# Fitting a minibinder to the flagellar rod protein FlgC

A lone tyrosine stands midway along a mostly helical site on FlgC, a flagellar basal-body rod protein from Alphaproteobacteria. Bulky hydrophobic residues lie to one side of it and an alanine-rich stretch to the other.

The target sequence: MSAIASIAVSGLNAATRRLEVSASNIANQRSTGTLPGANGTVPAGAPQAYKPLQVNQTDTSTGGTQTSLATTSPATVPVSDPQAPFADADGMVAAPNVDLAQEFIGQMVAKYSYAANLASLQADRDMTKALLDAKV

The starting minibinder: DEEEISEEDEILIEFLEEQLENGEELLKEFAEQYKEFSKEITDPEQKEKLPELAGEFTKAMKKNMKQLEEEIEELRSQ

The predicted pose of the binder on its target:
């Protein structure tokens, strides 16, 4: 596999990862739960809020991309929902820390990046074929 | 300027033209998905933020596509 093709494949994987993570964050953005106590835990059997994921991306020395997953920090924010049966004494619940507008735009950017990396793979294959045909 | 374009330059032009087409398709998809997604947002802060981010995204895409057009023109004028 050429260096260009290897870089493009890593970019396809990164874009796919971002689309999957964003879809999960959006689908679960209203999954609230019990606020953690002072020790950072939620009682057994209490609802746990969804903890959104983020993709961390770093460039490699070869020009490609590596990704890793981490929970967003902070993973939840307190919001008022005194009607929730698991609300604390102040009427607060834990809500997932999801920025819906950024998730939507990020999906569009990731889709474009995916298409760009596919096009790079095709151009690399066409260039390789042209060079091999010229050398008959 | 009537010199023939090399095979390598033709491949590059086709790549750039494909990226222009991908950008056009994405902007069309974006406009459609934006309408549906904006209906799902109930948080007032998010309702204000989304149009601003959408405008910046559209501007950046159009700038990128214009740069691609200029690169194609450069390759064809060699």
């Amino acid at each position: 596999m050429s260096a260009i093709a290897s870089i493009a494949v890593s970019g396809l994987n990164a874009a796919t990862r971002r689309l999957e993570v964003s879809a999960s964050n959006i689908a679960n953005q209203r999954s609230t739960g019990t606020l953690p106590g002072a020790n950072g835990t939620v009682p057994a059997g209490a609802p746990q809020a969804y903890k959104p994921l983020q993709v961390n991306q770093t460039d490699t020395s070869t020009g490609g991309t590596q990704t890793s997953l981490a929970t967003t920090s902070p993973a939840t924010v307190p919001v008022s929902d005194p009607q929730a049966p698991f609300a604390d004494a102040d009427g607060m619940v834990a809500a997932p820390n999801v920025d819906l507008a950024q998730e939507f735009i990020g999906q569009m950017v990731a889709k474009y990046s995916y298409a760009a990396n596919l096009a790079s793979l095709q151009a690399d294959r066409d260039m390789t074929k042209a060079l091999l045909d010229a050398k008959v | 300027d009537e010199e023939e374009i090399s095979e390598e330059d033709e491949i590059l032009i086709e790549f750039l033209e494909e990226q222009l087409e991908n950008g056009e398709e994405l902007l069309k998809e974006f406009a459609e998905q934006y309408k549906e997604f904006s209906k799902e947002i109930t948080d007032p802060e998010q309702k204000e933020k989304l149009p601003e981010l959408a405008g910046e995204f559209t501007k950046a895409m159009k700038k990128n596509m214009k740069q691609l057009e200029e690169e194609i023109e450069e390759l064809r004028s060699q």

That tyrosine is the target's Tyr112. The binder lays its first helix along the site, from Ala130 to Leu100, and its second runs back from Asp99 to Tyr112. All edits are to the binder, which has 78 residues, so higher numbers always belong to FlgC.

Every structure and outcome here is computed, and none is measured. Each trial edits the best design so far, called the reference, and is compared with it.

## Trial 1: G23Y and Q46Y

Is the G23Y, Q46Y variant a stronger or weaker binder than the reference?

Prediction: Much weaker.

Binder Gly23 only grazes the target's Tyr112, whereas Tyr23 rests against Ala116 and hydrogen-bonds to Ser120. Binder Tyr46 keeps the glutamine's hydrogen bond to Asp99 but loses those to the backbone of Leu100 and Ala101. The binder also shifts, its Ile11 leaving Asp126 and Met127 for Leu131. Either added bulk or the lost backbone bonds could be responsible.

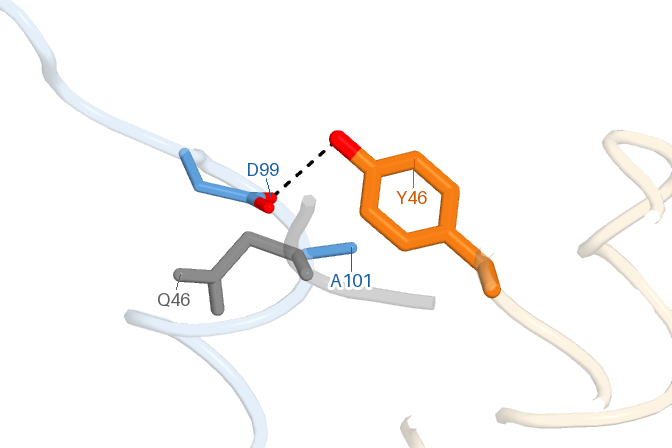
Q46Y beside target Asp99 and Ala101, with the old binder laid onto the new pose, the old side chain gray, the new one orange and target residues blue. In every panel, a dashed line is a polar contact in that particular model; a bond that most other predictions lack is treated as absent in the text.

## Trial 2: I11R and M61W

With I11R and M61W, does the binder hold the target more tightly or more loosely?

Prediction: Far more loosely.

In the reference, binder Ile11 nestles among the target's Ala123, Asp126 and Met127, and Met61 leans on Tyr112. The variant cannot be placed reliably. Arginine may bring charge to a largely nonpolar patch, or tryptophan may be too bulky to replace a flexible methionine.

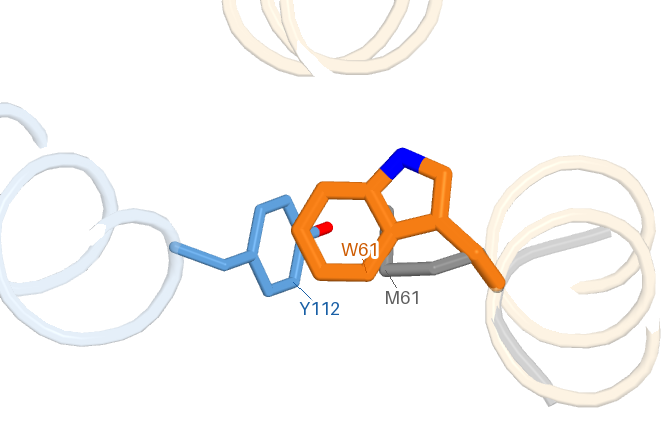
M61W beside target Tyr112, with the variant laid onto the earlier pose.

## Trial 3: E18D and E29R

What's the binding verdict on E18D with E29R?

Prediction: Unfavorable, with much weaker binding.

Shortened to aspartate, binder residue 18 leaves the target's Ala119 and only brushes Gln122. Binder Glu29 forms a salt bridge with Lys111, while Arg29 finds no lasting partner. Putting a positive charge opposite a lysine is a plausible cause, though the edits are not separated.

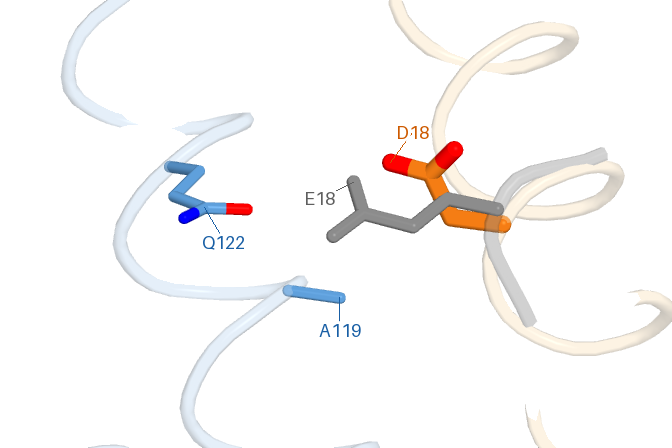
E18D with target Ala119 and Gln122.

## Trial 4: F37V and N64D

Does the F37V, N64D variant represent an improvement in binding?

Prediction: Yes, an improvement, and both edits carry forward into a new reference.

Binder Val37 keeps the phenylalanine's contact with target Phe104 but gives up Leu100, and the binder's loop residue Ile41 settles against Leu100 and Ala101. Asp64 keeps the asparagine's hydrogen bond to Tyr112 and now also lies against it. Binder Gln46 exchanges its hydrogen bonds to Asp99 and the Ala101 backbone for bonding to the Val98 backbone. A smaller residue 37 may let the loop approach, but either edit could contribute.

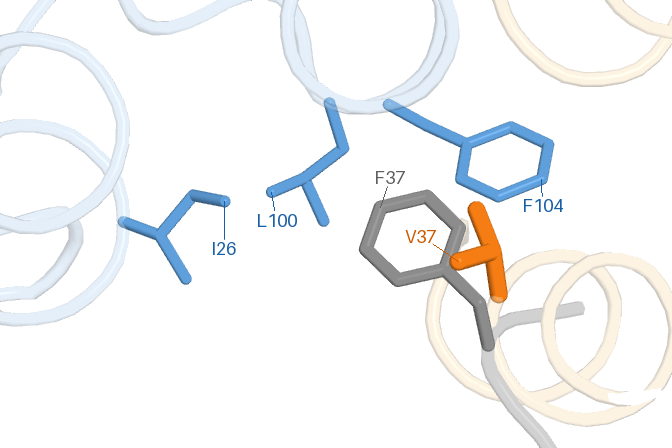
F37V with target residues including Leu100 and Phe104.

## Trial 5: E18Q and Y34W

Is this a worse binder than the reference after E18Q and Y34W?

Prediction: No, it binds about the same, and a tie leaves the reference unchanged.

Binder Trp34 reaches the target's Ala101 and Ile105 as well as Phe104, the tyrosine's partner. However, Gln18 nearly lets go of Ala119, and binder Gln46 loses its hydrogen bonds to the target backbone. The gains and losses may cancel.

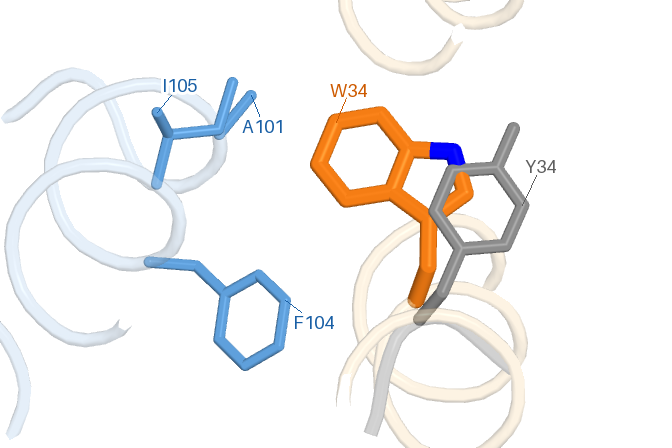
Y34W with target Ala101, Phe104 and Ile105.

## Trial 6: L26I and F30L

Do L26I and F30L bring about stronger binding than that of the reference?

Prediction: Yes, stronger binding results, and both edits join the reference.

Binder Ile26 meets the same target residues as leucine: Met108, Lys111 and Tyr112. Leu30 retains Phe104 and Met108 but lacks the ring's reach to Ile105. Nearby, binder Asn22 gains contact with Tyr112 and Glu29 with Met108, while other contacts lapse, including that of Tyr34 with Phe104. The pair may seat the middle of the first helix better, suggesting that fit matters more than bulk.

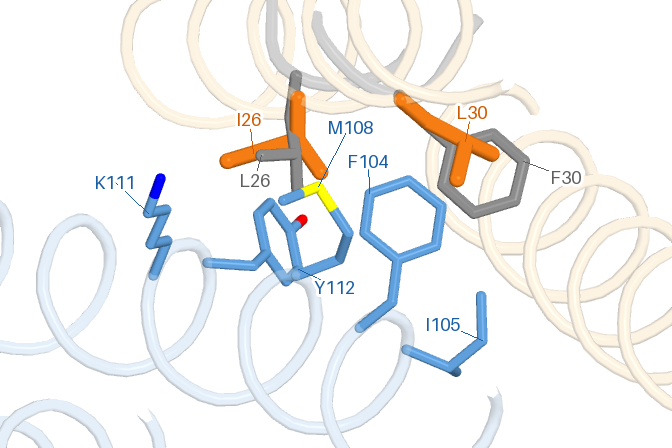
L26I and F30L with target Phe104, Ile105, Met108, Lys111 and Tyr112.

## Trial 7: Q19L and I41L

Is the Q19L, I41L variant a stronger or weaker binder than the reference?

Prediction: Neither, about on par with it.

Binder Leu19 stays against target Ala116 and adds a backbone hydrogen bond with Tyr112. Leu41 keeps Leu100 but loses Ala101, while binder Val37 picks up Leu100. Both leucines face nonpolar neighbors, which may be why they are tolerated.

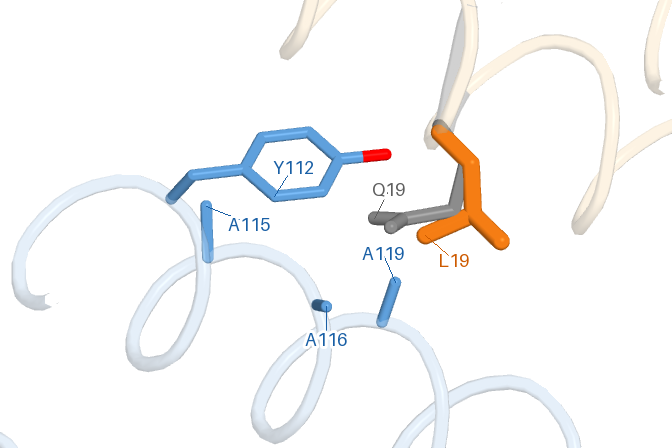
Q19L with target Tyr112, Ala115, Ala116 and Ala119.

## Trial 8: L30F and D64I

Does the L30F, D64I variant bind more tightly or more loosely than the reference?

Prediction: Much more loosely.

Restoring binder Phe30 regains target Ile105, but binder Ile26 loses Met108. Ile64 cannot make the aspartate's hydrogen bond and scarcely reaches Tyr112. The ring may disturb its neighbors, the tyrosine may miss its polar partner, or both.

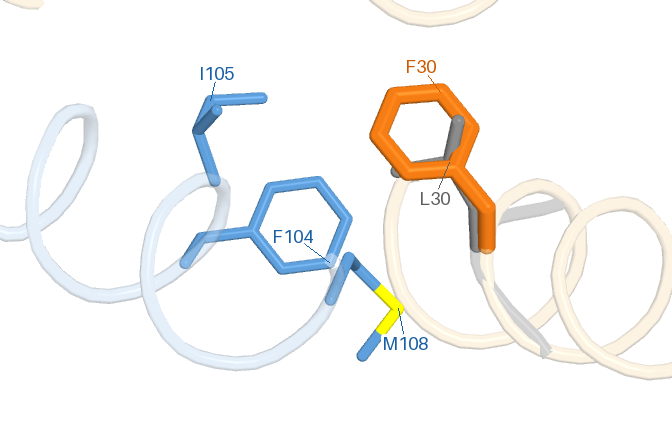
L30F with target Phe104, Ile105 and Met108.

## Trial 9: Q46D and D64M

What's the binding verdict on Q46D with D64M?

Prediction: Unfavorable, as binding weakens greatly.

In the reference, binder Gln46 hydrogen-bonds to the target backbone at Val98 and Leu100, and Asp64 bonds to Tyr112. The variant's contacts are uncertain. Aspartate at 46 is shorter and could repel the target's Asp99, while methionine at 64 is a poor hydrogen-bond partner.

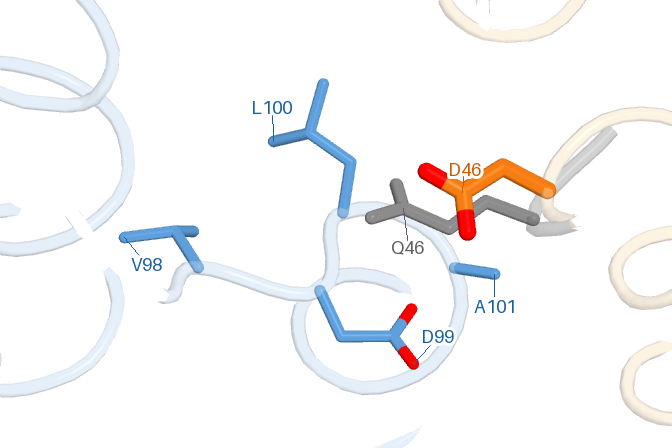
Q46D with target Val98 through Ala101, the variant overlaid on the earlier pose.

## Trial 10: L30V and K49N

Do L30V and K49N improve binding to the target?

Prediction: No, binding is neither better nor worse.

Binder Val30 covers the target's Phe104 and Met108 as leucine does. Asn49 gives up the lysine's salt bridge to Asp99 and makes no stable replacement. That bridge appears dispensable, unless the valine masks its loss.

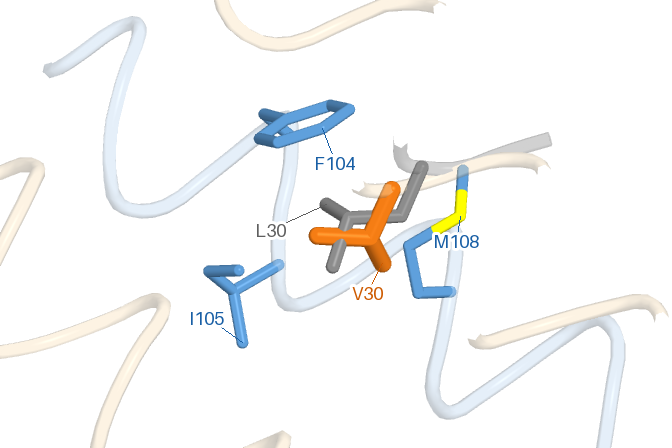
L30V with target Phe104, Ile105 and Met108.

## Trial 11: E40Q and D64N

Is the design a worse binder after E40Q and D64N?

Prediction: No, it binds about as well.

Binder residue 40 only skims the target's Arg30 and Leu100 in either form. Asn64 hydrogen-bonds to Tyr112 as aspartate does, so the charge seems unnecessary. This hints that F37V mattered more in trial 4, although the accompanying E40Q prevents a clean test.

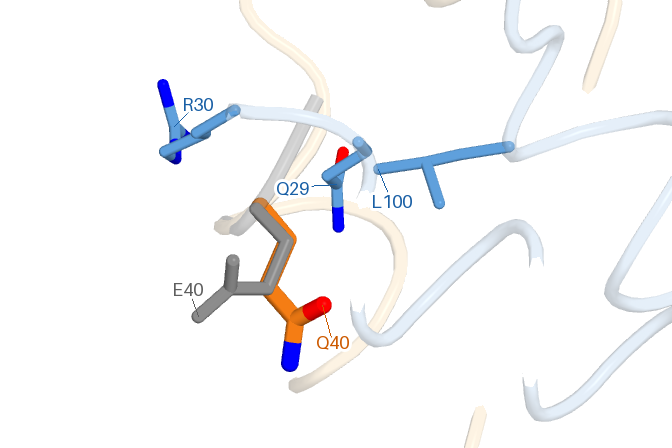
E40Q with the target's Gln29, Arg30 and Leu100.

## Trial 12: E7A and I26V

Do E7A and I26V bring about stronger binding?

Prediction: No, binding roughly matches the reference.

Binder Ala7 loses the glutamate's contact with target Ala130, at the edge of the site. Val26 still reaches Met108, Lys111 and Tyr112, so a smaller branched side chain seems sufficient there.

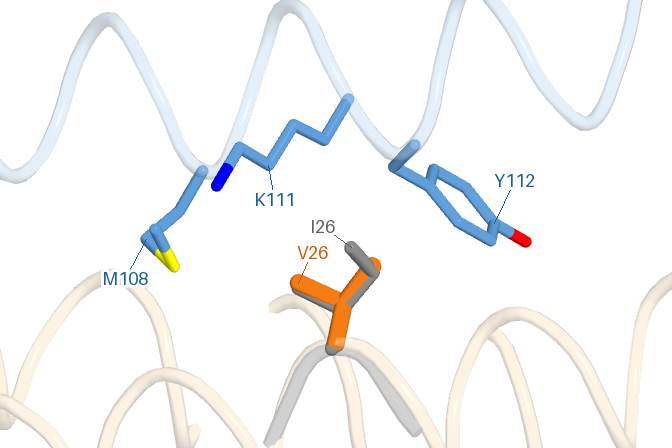
I26V with target Met108, Lys111 and Tyr112.

## Trial 13: E8L and E40G

Is the E8L, E40G variant a stronger or weaker binder?

Prediction: Neither, it is about level with the reference.

Binder Leu8 lies against target Met127, as glutamate does, and binder Leu12 joins it. Gly40 remains marginal to the interface. Leucine suits a methionine neighbor chemically, yet the pair brings no evident benefit.

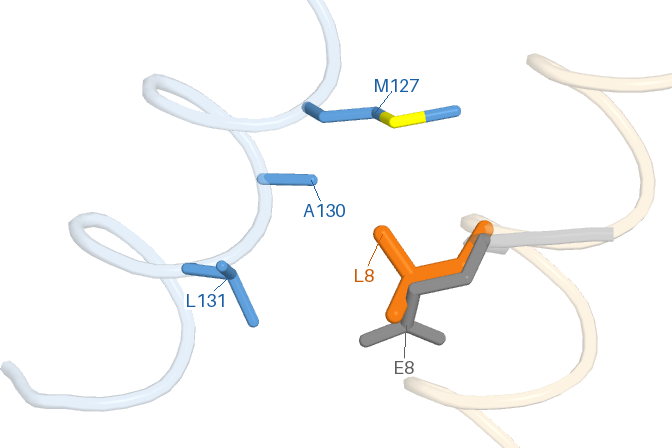
E8L with target Met127, Ala130 and Leu131.

## Trial 14: V37A and A54Y

With V37A and A54Y, is the target held more tightly or more loosely?

Prediction: Far more loosely.

In the reference, binder Val37 touches target Phe104, and Ala54 is just within reach of Ile105. No dependable arrangement emerges for the variant. Alanine may be too short at 37, or tyrosine may find no room at 54.

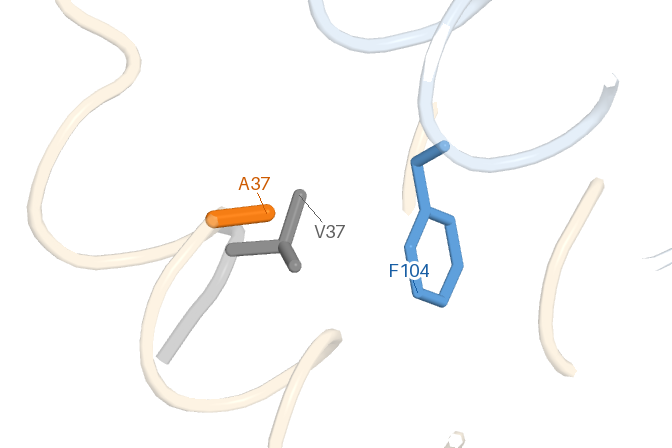
V37A beside target Phe104.

## Trial 15: I41L and K49R

What's the binding verdict on I41L with K49R?

Prediction: Indifferent, with no real change.

Binder Arg49 preserves the salt bridge to target Asp99. As in trial 7, Leu41 keeps Leu100 and drops Ala101, while Val37 gains Leu100. Both edits conserve side-chain chemistry, which probably explains the tie.

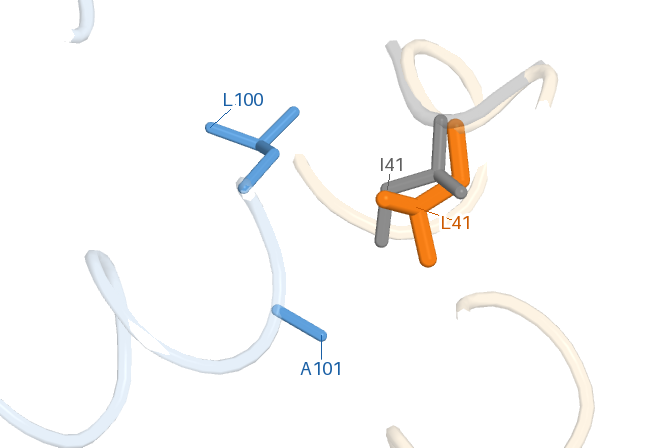
I41L with target Leu100 and Ala101.

## Trial 16: E8D and L30N

Does the E8D, L30N variant represent an improvement in binding?

Prediction: No, a large regression.

Binder Glu8 meets target Met127 in the reference, and Leu30 sits against Phe104 and Met108. Where the variant sits is unclear. Asparagine is near leucine in size, but burying its amide among hydrophobic residues is likely costly. The shorter Asp8 may also contribute.

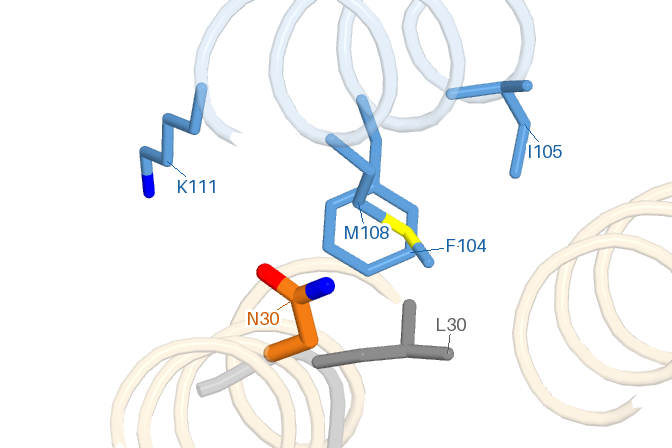
L30N with target Phe104, Ile105, Met108 and Lys111.

## Trial 17: A54F and M61K

Is this a worse binder after A54F and M61K?

Prediction: Yes, it binds much worse.

The variant has no trustworthy placement, so any explanation rests on the reference. There, binder Ala54 lies near target Ile105, where a ring could crowd the interface. Binder Met61 gives Tyr112 a nonpolar surface, which a charged lysine may replace poorly.

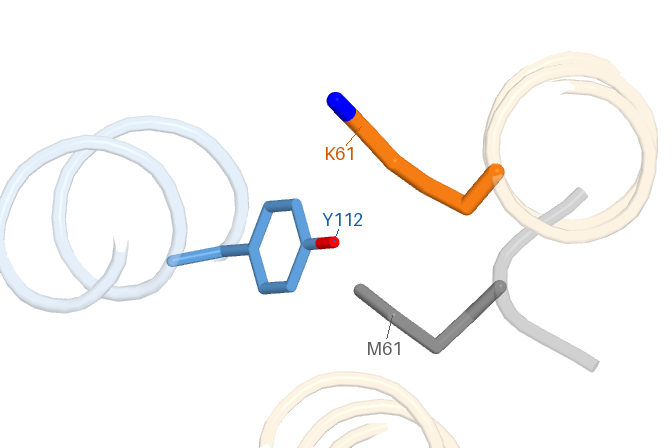
M61K beside target Tyr112.

## Trial 18: E29T and F57I

Do E29T and F57I produce stronger binding than that of the reference?

Prediction: No, binding weakens sharply.

In the reference, binder Glu29 touches target Met108 and pairs with Lys111, while Phe57 spans Ile105, Met108 and Val109. The new contacts cannot be assigned. Threonine cannot form the salt bridge, and isoleucine offers less surface than a ring, so either loss could matter.

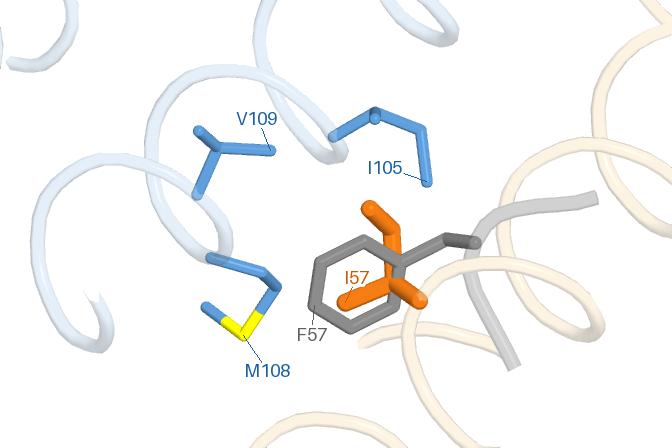
F57I with target Ile105, Met108 and Val109.

## Trial 19: E8I and N22D

Is the E8I, N22D variant a stronger or weaker binder than the reference?

Prediction: Neither, the two are about even.

Binder Ile8 leaves target Met127 and only brushes Leu131, while binder Leu12 takes up Met127. Asp22 keeps the asparagine's contact with Ala115 but loses Tyr112. These contacts seem minor or easily replaced.

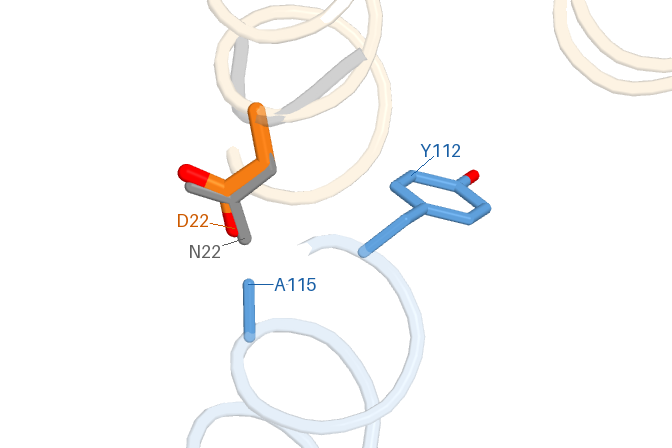
N22D with target Tyr112 and Ala115.

## What FlgC wants from a binder

The overall best is the design from trial 6, which carries L26I, F30L, F37V and N64D. It has a confidently modelled interface and is predicted to bind better than the start.

Its sequence: DEEEISEEDEILIEFLEEQLENGEEILKELAEQYKEVSKEITDPEQKEKLPELAGEFTKAMKKDMKQLEEEIEELRSQ

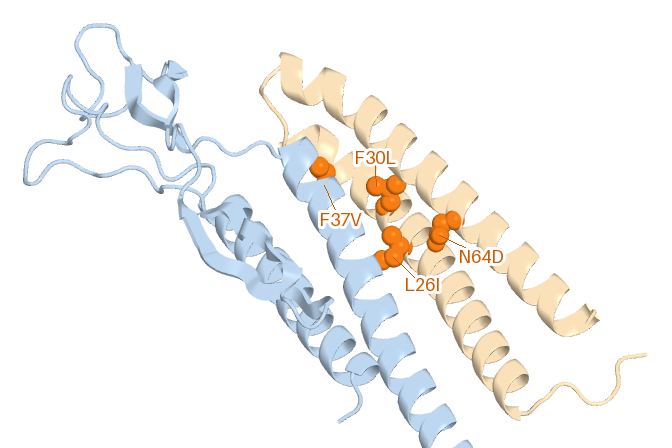
The whole final complex, with the target pale blue, the binder pale orange and side chains that differ from the start as orange spheres.

The predictions favor moderately sized aliphatic side chains against the target's Phe104, Met108 and Tyr112: isoleucine or valine at binder position 26, leucine or valine at 30, and valine at 37. Isoleucine or leucine at 41 covers Leu100. On the binder's second helix, they favor keeping Phe57 over Ile105, Met108 and Val109, Met61 against Tyr112, and a small residue at 54.

Around this hydrophobic core, the favored designs keep specific polar partners: binder Glu29 for Lys111, Gln46 for the target backbone around Leu100, and aspartate or asparagine at 64 for Tyr112. Binder positions 7, 19, 22, 40 and 49 appear more forgiving of the substitutions tried.

The predictions argue against large rings at binder positions 23, 46, 54 and 61, positive charge at 11, 29 and 61, and hydrophobic residues at 64. They also disfavor asparagine or a return to phenylalanine at 30, alanine at 37 and aspartate at 46. Each of these cautions comes from a pair of edits, so the blame on any single residue remains an inference.